Computational notebook: redesigning a three-helix minibinder against PilZ

The target is the pilus assembly protein PilZ from Sphingomonadaceae; the chain used may be a single domain of it. The binder is a minibinder of 68 residues.

Target sequence: MGREALNQRDNRRAMRLDVRLAAGLREPGSSQRFDVDVIDLSVVGFRCETSFTLVTGSAVFVTIPGLGPLECTVAWRRGYIYGCEFDRPLHNAVFDHIAAQHRKL

Starting binder sequence: QRIRLTFEETLADMERYVRETGEEYVKELAAEFKSILAKEELSAEDIEALRSIQEQFEAIVEDERRRQ

Here is the predicted structure of the unmutated complex.
């Protein structure tokens, strides 16, 4: 039974959107794209699933449908799930645009 | 020094993009960018905000070009 909703410590500024977006990660200086599934998104970062091994603390560029490439940092790993942080938080207008595009489907 | 000139070029590009595409969310980005850049003095936080918007605008443009 999940009780994720309405966590008081998660203020409205860091709202997370549950998604399923096909995205790409690319290491700086590489043309190789690592396909990942973004499973949630906020203005500060995202979580993604992939079987590729990413180095915690490393910089990667993420490309999401409608937006990219953007620099982010691999913050942590748990199994096949990685937490990544945008180096600069998404502007609210950009986040809302991505959210609206996802909801159109 | 030259940082203002670079941001002014970015603003011009954003305004052109809005004229050509009509995208409301980029219009919001441009409006905020212009508002910050109009300040007499830019704090470190102001410069970070300008760079953030610039990076995201560049990502929007790059995504569109890759699809075209």

The site on the target combines a loop running from Ile64 to Pro69, the strand residues Thr63, Leu70 and Glu71, a second loop from Asp87 to His91, and one face of the helix carrying Ala93, Val94 and His97. It is largely nonpolar, with a positive charge at Arg88 and exposed backbone in both loops. The binder approaches with its second and third helices. In the starting model, Tyr25, Glu28, Leu29 and Glu32 of helix 2 face the target's helix and His91, while helix 3 runs from Glu48, near Arg88, to Asp63, near Gly66.

All structures and outcomes here are computed, not measured, so whether any of these designs binds is unknown. Each variant is compared with the reference, the best design so far, which at first is the starting binder.

Trial 1. In terms of binding the target, Arg51Glu/Ser52Asp presumably makes the binder far inferior to the reference, which stays unchanged. Both residues sit on helix 3 beside the target's Arg88: Ser52 rests against it and Arg51 only grazes it. The variant's pose is too uncertain for its contacts to be read. Two new acids beside a positive charge might look attractive, so charge matching alone does not account for the result, and the two mutations cannot be separated.

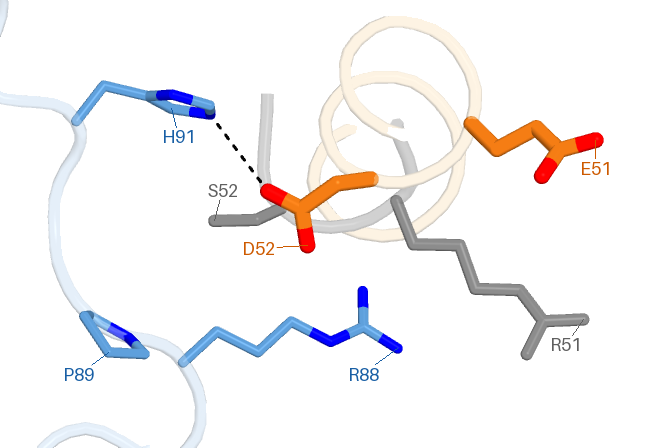
Close-up of Arg51Glu/Ser52Asp with the target's Arg88, Pro89 and His91; the old side chains are gray, the new ones orange and the target's residues blue. Here and below, any dashes link polar atoms that lie close in one sampled model; some don't hold up in repeat predictions, and the text doesn't count them.

Trial 2. Scoring of Leu29Met/Glu55Ser against the target places it about level with the reference in the model, and the reference is kept. On helix 2, Met29 covers the target's His91 and Val94 just as Leu29 does, one flexible nonpolar chain standing in for another. On helix 3, Glu55 lies against Leu70 and forms a salt bridge with Arg88; Ser55 is too short for much more than a light touch on Leu70. Losing that salt bridge carries no clear predicted cost in this pairing.

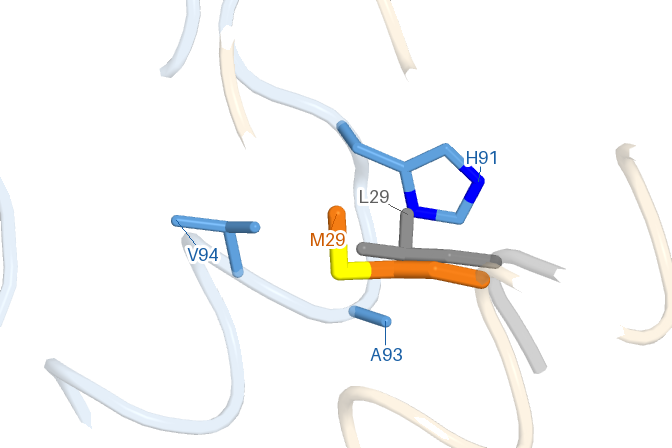
Close-up of Leu29Met with the target's His91, Ala93 and Val94.

Trial 3. Glu28Val/Ser52Gln is predicted to weaken binding, so the reference stands. In the reference, Glu28 on helix 2 lies against the target's Ala93, and Ser52 on helix 3 against Arg88. The model gives no dependable placement for Val28 or Gln52. One mutation removes a charge and the other adds bulk, but the pair does not show which matters.

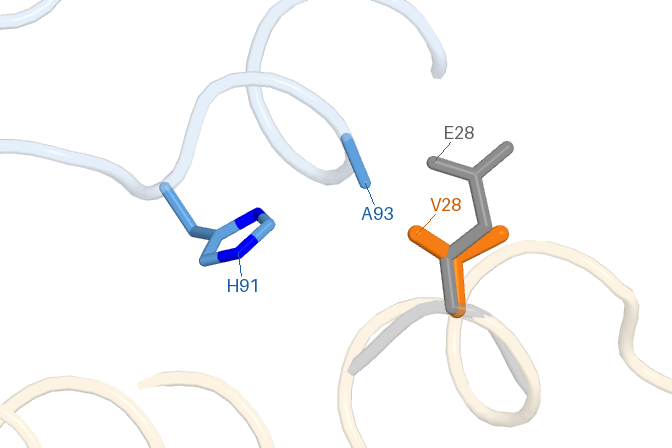
Close-up of Glu28Val, laid onto the earlier design's pose, with the target's His91 and Ala93.

Trial 4. Variant Glu32Gln/Glu55Gln behaves in the model as a compromised binder and is not carried forward. Glu32, on helix 2, hydrogen-bonds to the target's His91 and rests against it; Glu55, on helix 3, pairs with Arg88 and touches Leu70. The new contacts cannot be read with confidence. Both mutations swap a negative charge for a neutral amide, which plausibly weakens the attraction to Arg88 or His91, though the shares of the two are unknown.

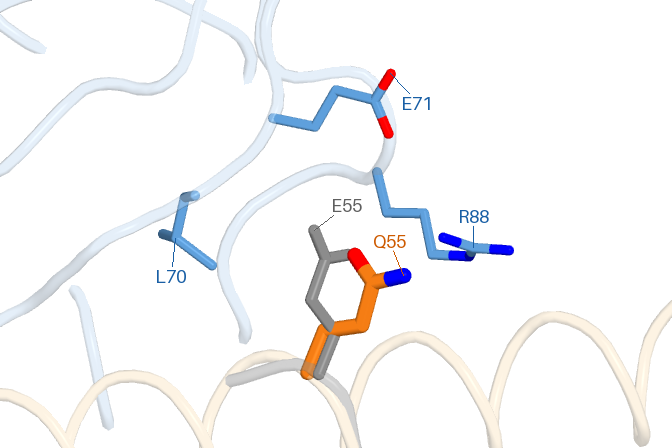
Close-up of Glu55Gln, laid onto the earlier design's pose, with the target's Leu70, Glu71 and Arg88.

Trial 5. In terms of binding the target, Ala59Gly presumably makes the binder roughly on par with the reference, which remains in place. Ala59 sits mid-interface on helix 3, against the target's Leu67, Gly68 and Leu70, with a hydrogen bond between its backbone and that of Gly68. Gly59 makes only slight contact with Leu67, Gly68 and Pro69, and that hydrogen bond is no longer seen. The side chain of Asp63 gains a hydrogen bond to the backbone of Gly66, which may offset the loss.

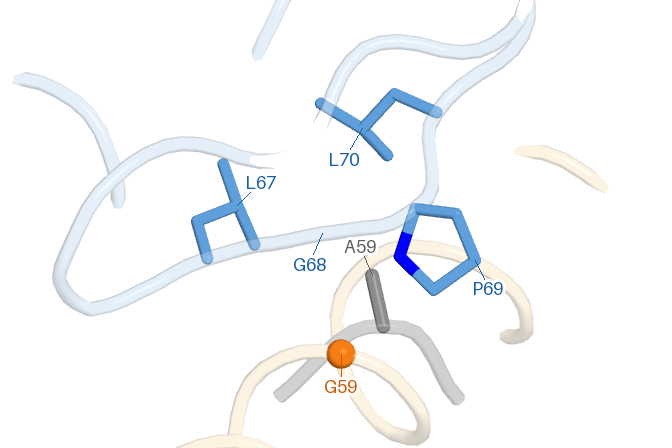
Close-up of Ala59Gly with the target's Leu67, Gly68, Pro69 and Leu70.

Trial 6. Scoring of Tyr25Gln/Glu48Trp against the target places it far below the reference by prediction, and the reference is retained. Tyr25 on helix 2 lies against the target's Ala93 and His97, while Glu48 on helix 3 forms a salt bridge with Arg88. The variant yields no pose firm enough to interpret. Gln25 gives up an aromatic ring and Trp48 a negative charge; either could be costly, and the pair leaves it open.

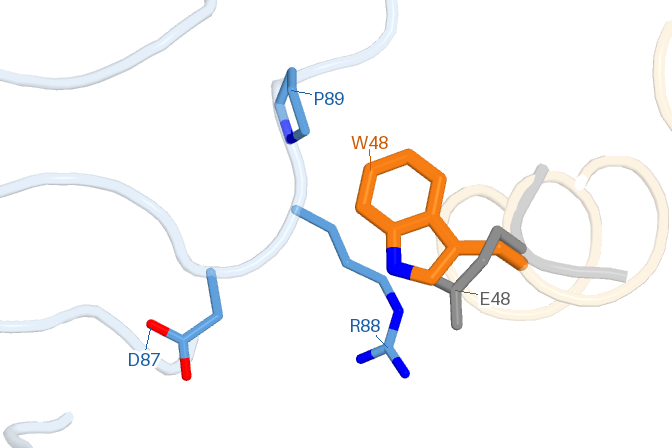
Close-up of Glu48Trp, laid onto the earlier design's pose, with the target's Asp87, Arg88 and Pro89.

Trial 7. Tyr25Phe is predicted to weaken binding, and the reference does not change. This single mutation on helix 2 keeps the ring that faces the target's Ala93 and His97 and removes only the hydroxyl. Since no hydrogen bond from Tyr25 is modelled, the contacts do not explain the drop; the lost polarity may matter. The variant's own pose is uncertain.

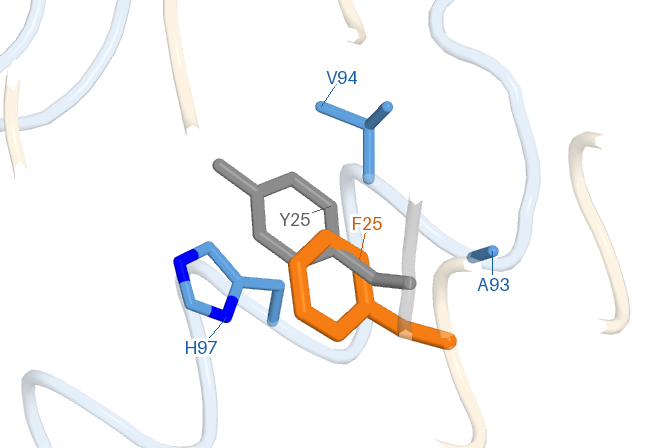
Close-up of Tyr25Phe with the target's Ala93, Val94 and His97.

Trial 8. Variant Glu28Met behaves in the model as a severely compromised binder, leaving the reference as it was. Glu28 on helix 2 touches the target's Ala93, and a nonpolar methionine might seem a natural partner for an alanine. The model nevertheless fails to place it reliably. The missing negative charge is a possible cause, but no charged partner for Glu28 is seen on the target.

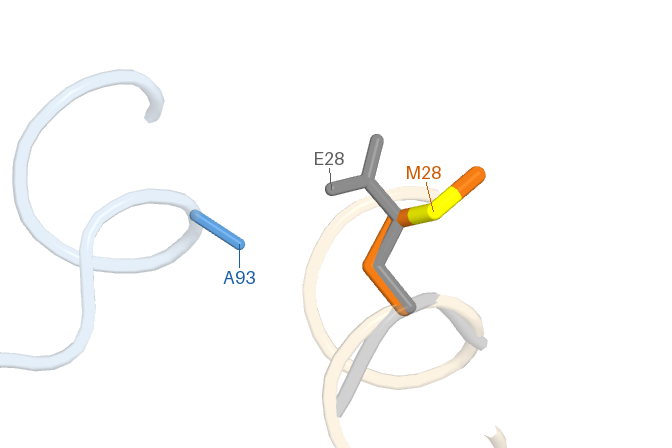
Close-up of Glu28Met, laid onto the earlier design's pose, with the target's Ala93.

Trial 9. In terms of binding the target, Arg66Lys presumably makes the binder far inferior to the reference, which is kept. Arg66 lies near the end of helix 3 and has no steady contact with the target. Lysine retains the positive charge, and the variant's pose is unclear. Nothing in the contacts explains so large a predicted loss.

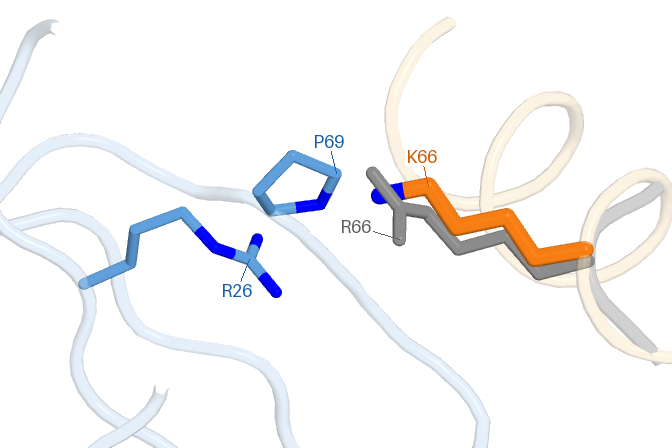
Close-up of Arg66Lys, laid onto the earlier design's pose, with the target's Arg26 and Pro69.

Trial 10. Scoring of Ala59Thr/Asp63Asn against the target places it below the reference in the model, so neither mutation is adopted. Ala59 fits against the target's Leu67, Gly68 and Leu70; Asp63, one turn further along helix 3, lies against Gly66 and Leu67. The variant's contacts cannot be trusted. Threonine's added bulk may suit this close contact poorly, but the loss of charge at Asp63 could equally contribute.

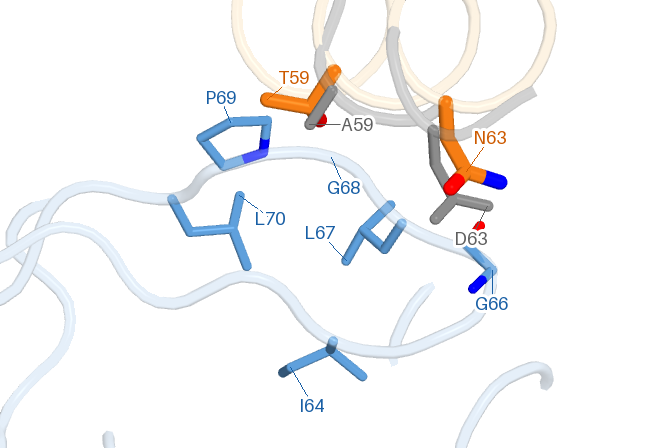
Close-up of Ala59Thr/Asp63Asn with the target's Ile64, Gly66, Leu67, Gly68, Pro69 and Leu70.

Trial 11. Tyr25Ile is predicted to weaken binding, and the reference holds. Here the binder settles in a different pose: instead of meeting the target's Ala93 and His97 as Tyr25 does, Ile25 touches Leu67, Gly68, Leu70 and Val94, and its backbone hydrogen-bonds with that of Leu67. More nonpolar contacts at this one position do not make a better predicted complex. Isoleucine lacks the aromatic ring, which may be part of what holds the original arrangement.

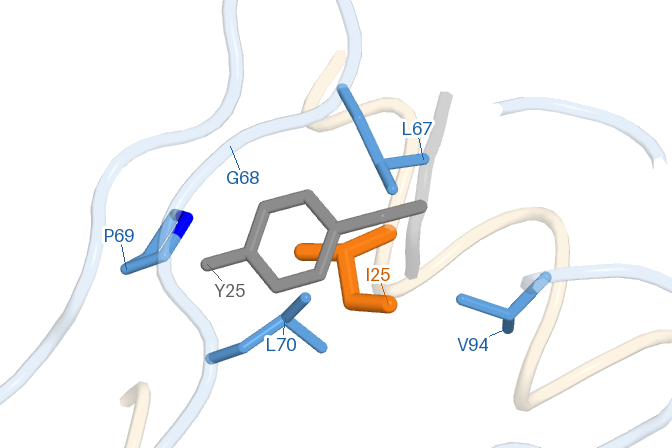
Close-up of Tyr25Ile, with the old binder laid onto the new pose, and the target's Leu67, Gly68, Pro69, Leu70 and Val94.

Trial 12. Variant Glu28Leu/Glu62Phe behaves in the model as a severely compromised binder, and the reference is unchanged. Glu28 on helix 2 touches the target's Ala93, and Glu62 on helix 3 touches Pro69. Both acids become nonpolar, yet no reliable pose emerges. The added greasy surface brings no predicted benefit, and the result cannot be assigned to either position.

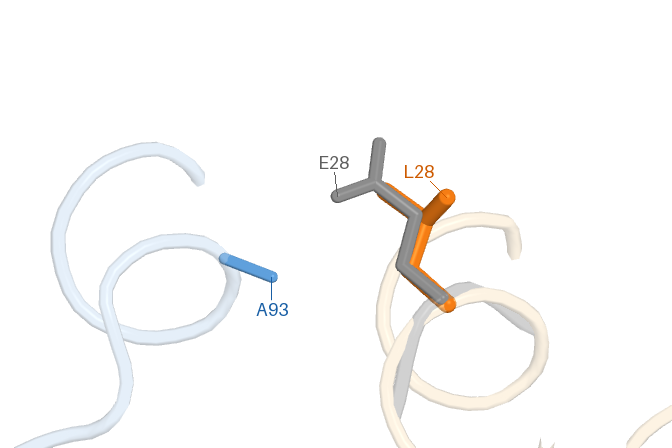
Close-up of Glu28Leu, laid onto the earlier design's pose, with the target's Ala93.

Trial 13. In terms of binding the target, Leu29Met/Glu48Gln presumably makes the binder superior to the reference, and it becomes the new reference. Met29 again covers the target's His91 and Val94. On helix 3, Gln48 replaces the salt bridge to Arg88 with a light touch, while Asp63 gains a side-chain hydrogen bond to the backbone of Gly66. That new bond may help, but the gain cannot be credited to one mutation.

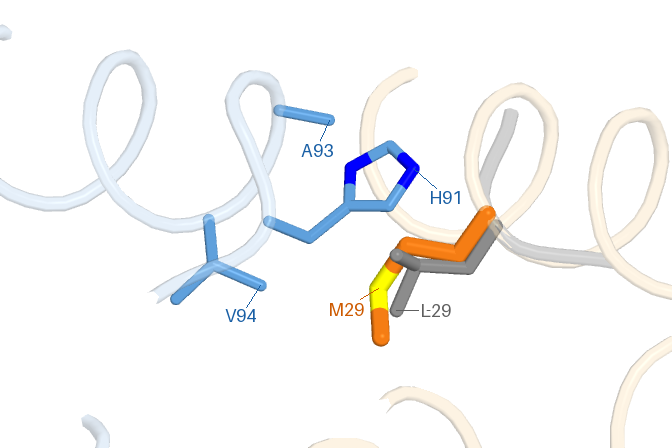
Close-up of Leu29Met with the target's His91, Ala93 and Val94.

Trial 14. Scoring of Ser52Ala against the target places it above the reference by prediction, and Ala52 is carried forward. On helix 3, alanine rests against the target's Arg88 as serine did, and nearby Gln56 now also reaches Leu70. The serine hydroxyl had no modelled partner on the target, so removing it may spare the cost of burying an unpaired polar group.

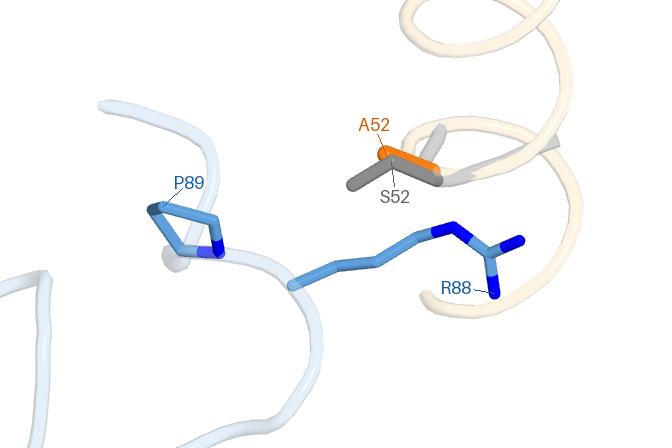
Close-up of Ser52Ala with the target's Arg88 and Pro89.

Trial 15. Glu32Asp is predicted to improve binding, and the variant becomes the reference. On helix 2, the shorter Asp32 keeps the hydrogen bond to the target's His91, although the broader contact made by Glu32 is no longer seen. The negative charge is preserved, which plausibly suits the histidine; why the shorter acid should do better is not evident from the contacts.

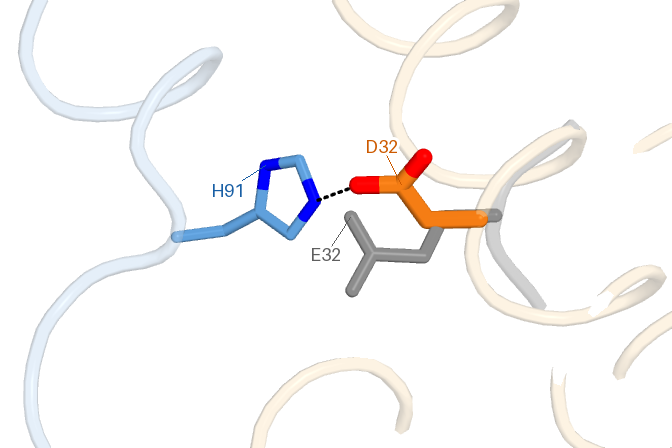
Close-up of Glu32Asp with the target's His91.

Trial 16. Variant Glu62Lys behaves in the model as a binder about equivalent to the reference, which is retained. Lys62 lies against the target's Pro69 on helix 3, as Glu62 does. Proline carries no charge, so reversing the sign here may matter little.

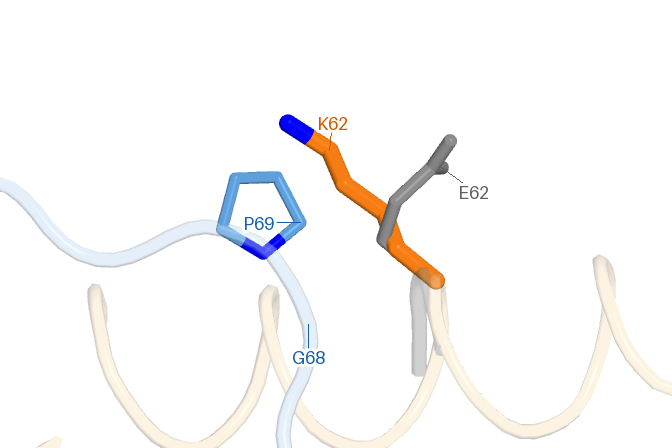
Close-up of Glu62Lys with the target's Gly68 and Pro69.

Trial 17. In terms of binding the target, Gln48Glu/Ile60Gln presumably makes the binder far inferior to the reference, so both mutations are dropped. Glu48 restores a salt bridge with the target's Arg88, where Gln48 had come to form a hydrogen bond. Ile60, also on helix 3, brushes Gly66, Leu67 and Val94; Gln60 keeps only the first two. Tyr25 gains Val94, but Asp63 loses its contacts with Gly66. A polar amide may suit this nonpolar patch poorly, though the pairing leaves the cause open.

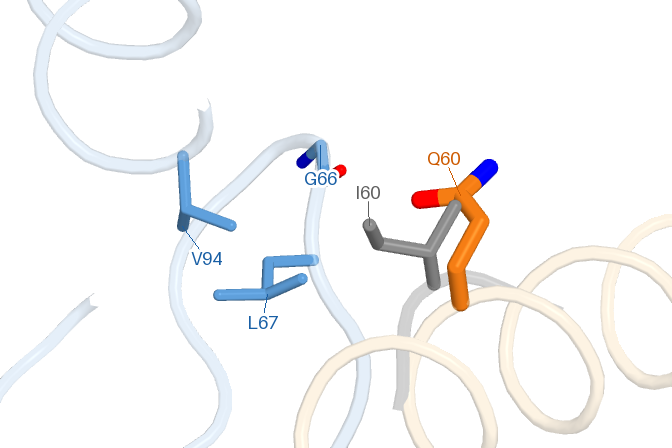
Close-up of Ile60Gln with the target's Gly66, Leu67 and Val94.

Trial 18. Scoring of Gln48Phe/Gln56Asn against the target places it above the reference in the model, and it becomes the new reference. On helix 3, Phe48 trades a hydrogen bond to the target's Arg88 for broad contact with Arg88 and Pro89. Asn56 keeps a side-chain hydrogen bond to the backbone of His91 and touches Val94, but gives up Gln56's contacts with Leu70, Pro89 and Leu90. Tyr25 also reaches Val94, and the side chain of Glu55 bonds to the backbone of Glu71. An aromatic ring plausibly suits the proline and the arginine, though the two mutations are not separated.

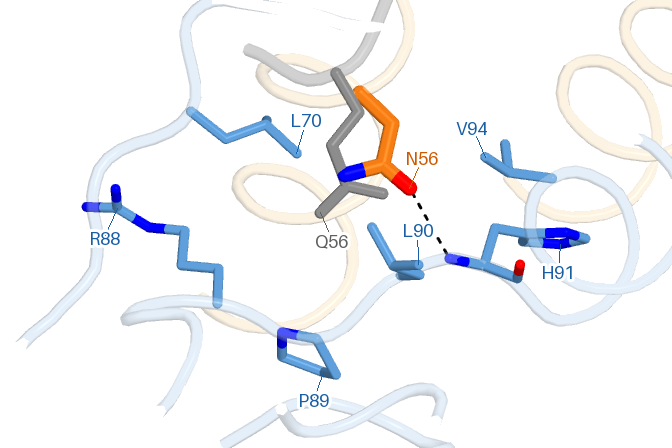
Close-up of Gln56Asn with the target's Leu70, Arg88, Pro89, Leu90, His91 and Val94.

Trial 19. Glu28Phe is predicted to weaken binding greatly, and the reference stays. Glu28 on helix 2 still touches the target's Ala93, and the model offers no trustworthy position for Phe28. As with the other nonpolar replacements here, the loss of the acid is a possible cause, but the single contact with Ala93 does not explain it.

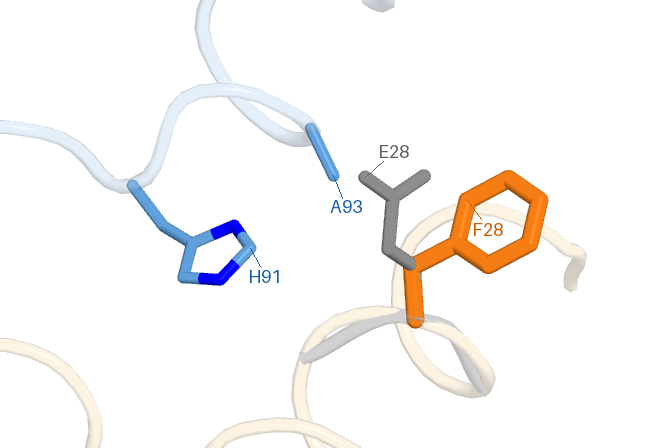
Close-up of Glu28Phe, laid onto the earlier design's pose, with the target's His91 and Ala93.

The overall best is therefore the variant from trial 18, predicted to be far better than the starting binder. It carries Leu29Met, Glu32Asp, Glu48Phe, Ser52Ala and Gln56Asn.

Final binder sequence: QRIRLTFEETLADMERYVRETGEEYVKEMAADFKSILAKEELSAEDIFALRAIQENFEAIVEDERRRQ

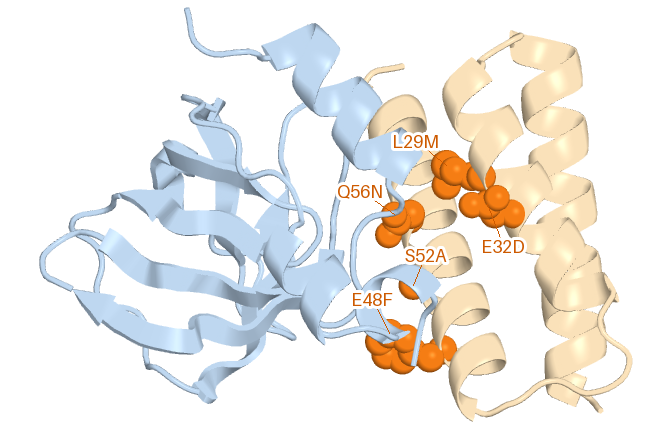
The whole final complex, with the target pale blue, the binder pale orange and the side chains that differ from the start shown as orange spheres.

What this target wants from a binder, as far as the predictions go, is a mixed surface rather than a uniformly greasy one. On helix 2, they favor tyrosine at 25, facing Ala93, Val94 and His97: phenylalanine and isoleucine each score worse alone. They favor glutamate at 28, where methionine and phenylalanine each fail alone and valine and leucine fail in pairs, for reasons the contacts do not show. A flexible nonpolar residue suits 29, against His91 and Val94, and a short acid suits 32, beside His91.

On helix 3, the predictions favor a small nonpolar residue at 52, next to Arg88. Phenylalanine at 48, over Arg88 and Pro89, and asparagine at 56, bonding to the backbone of His91, appear in the best design but were tested only together. Position 59 calls for a small residue against Leu67 and Gly68; glycine is tolerated, and threonine is doubtful. Asp63 is worth keeping for the backbone of Gly66, and Ile60 for its nonpolar surroundings, though each was changed only alongside another residue. Position 62 tolerates either charge against Pro69.

The predictions advise against nonpolar replacements at 28, against removing the tyrosine hydroxyl at 25, and against assuming that a salt bridge to Arg88 is always worth having: the best design has none from position 48. They also favor leaving Arg66 alone, a reminder that a residue without a visible contact can still matter to the model.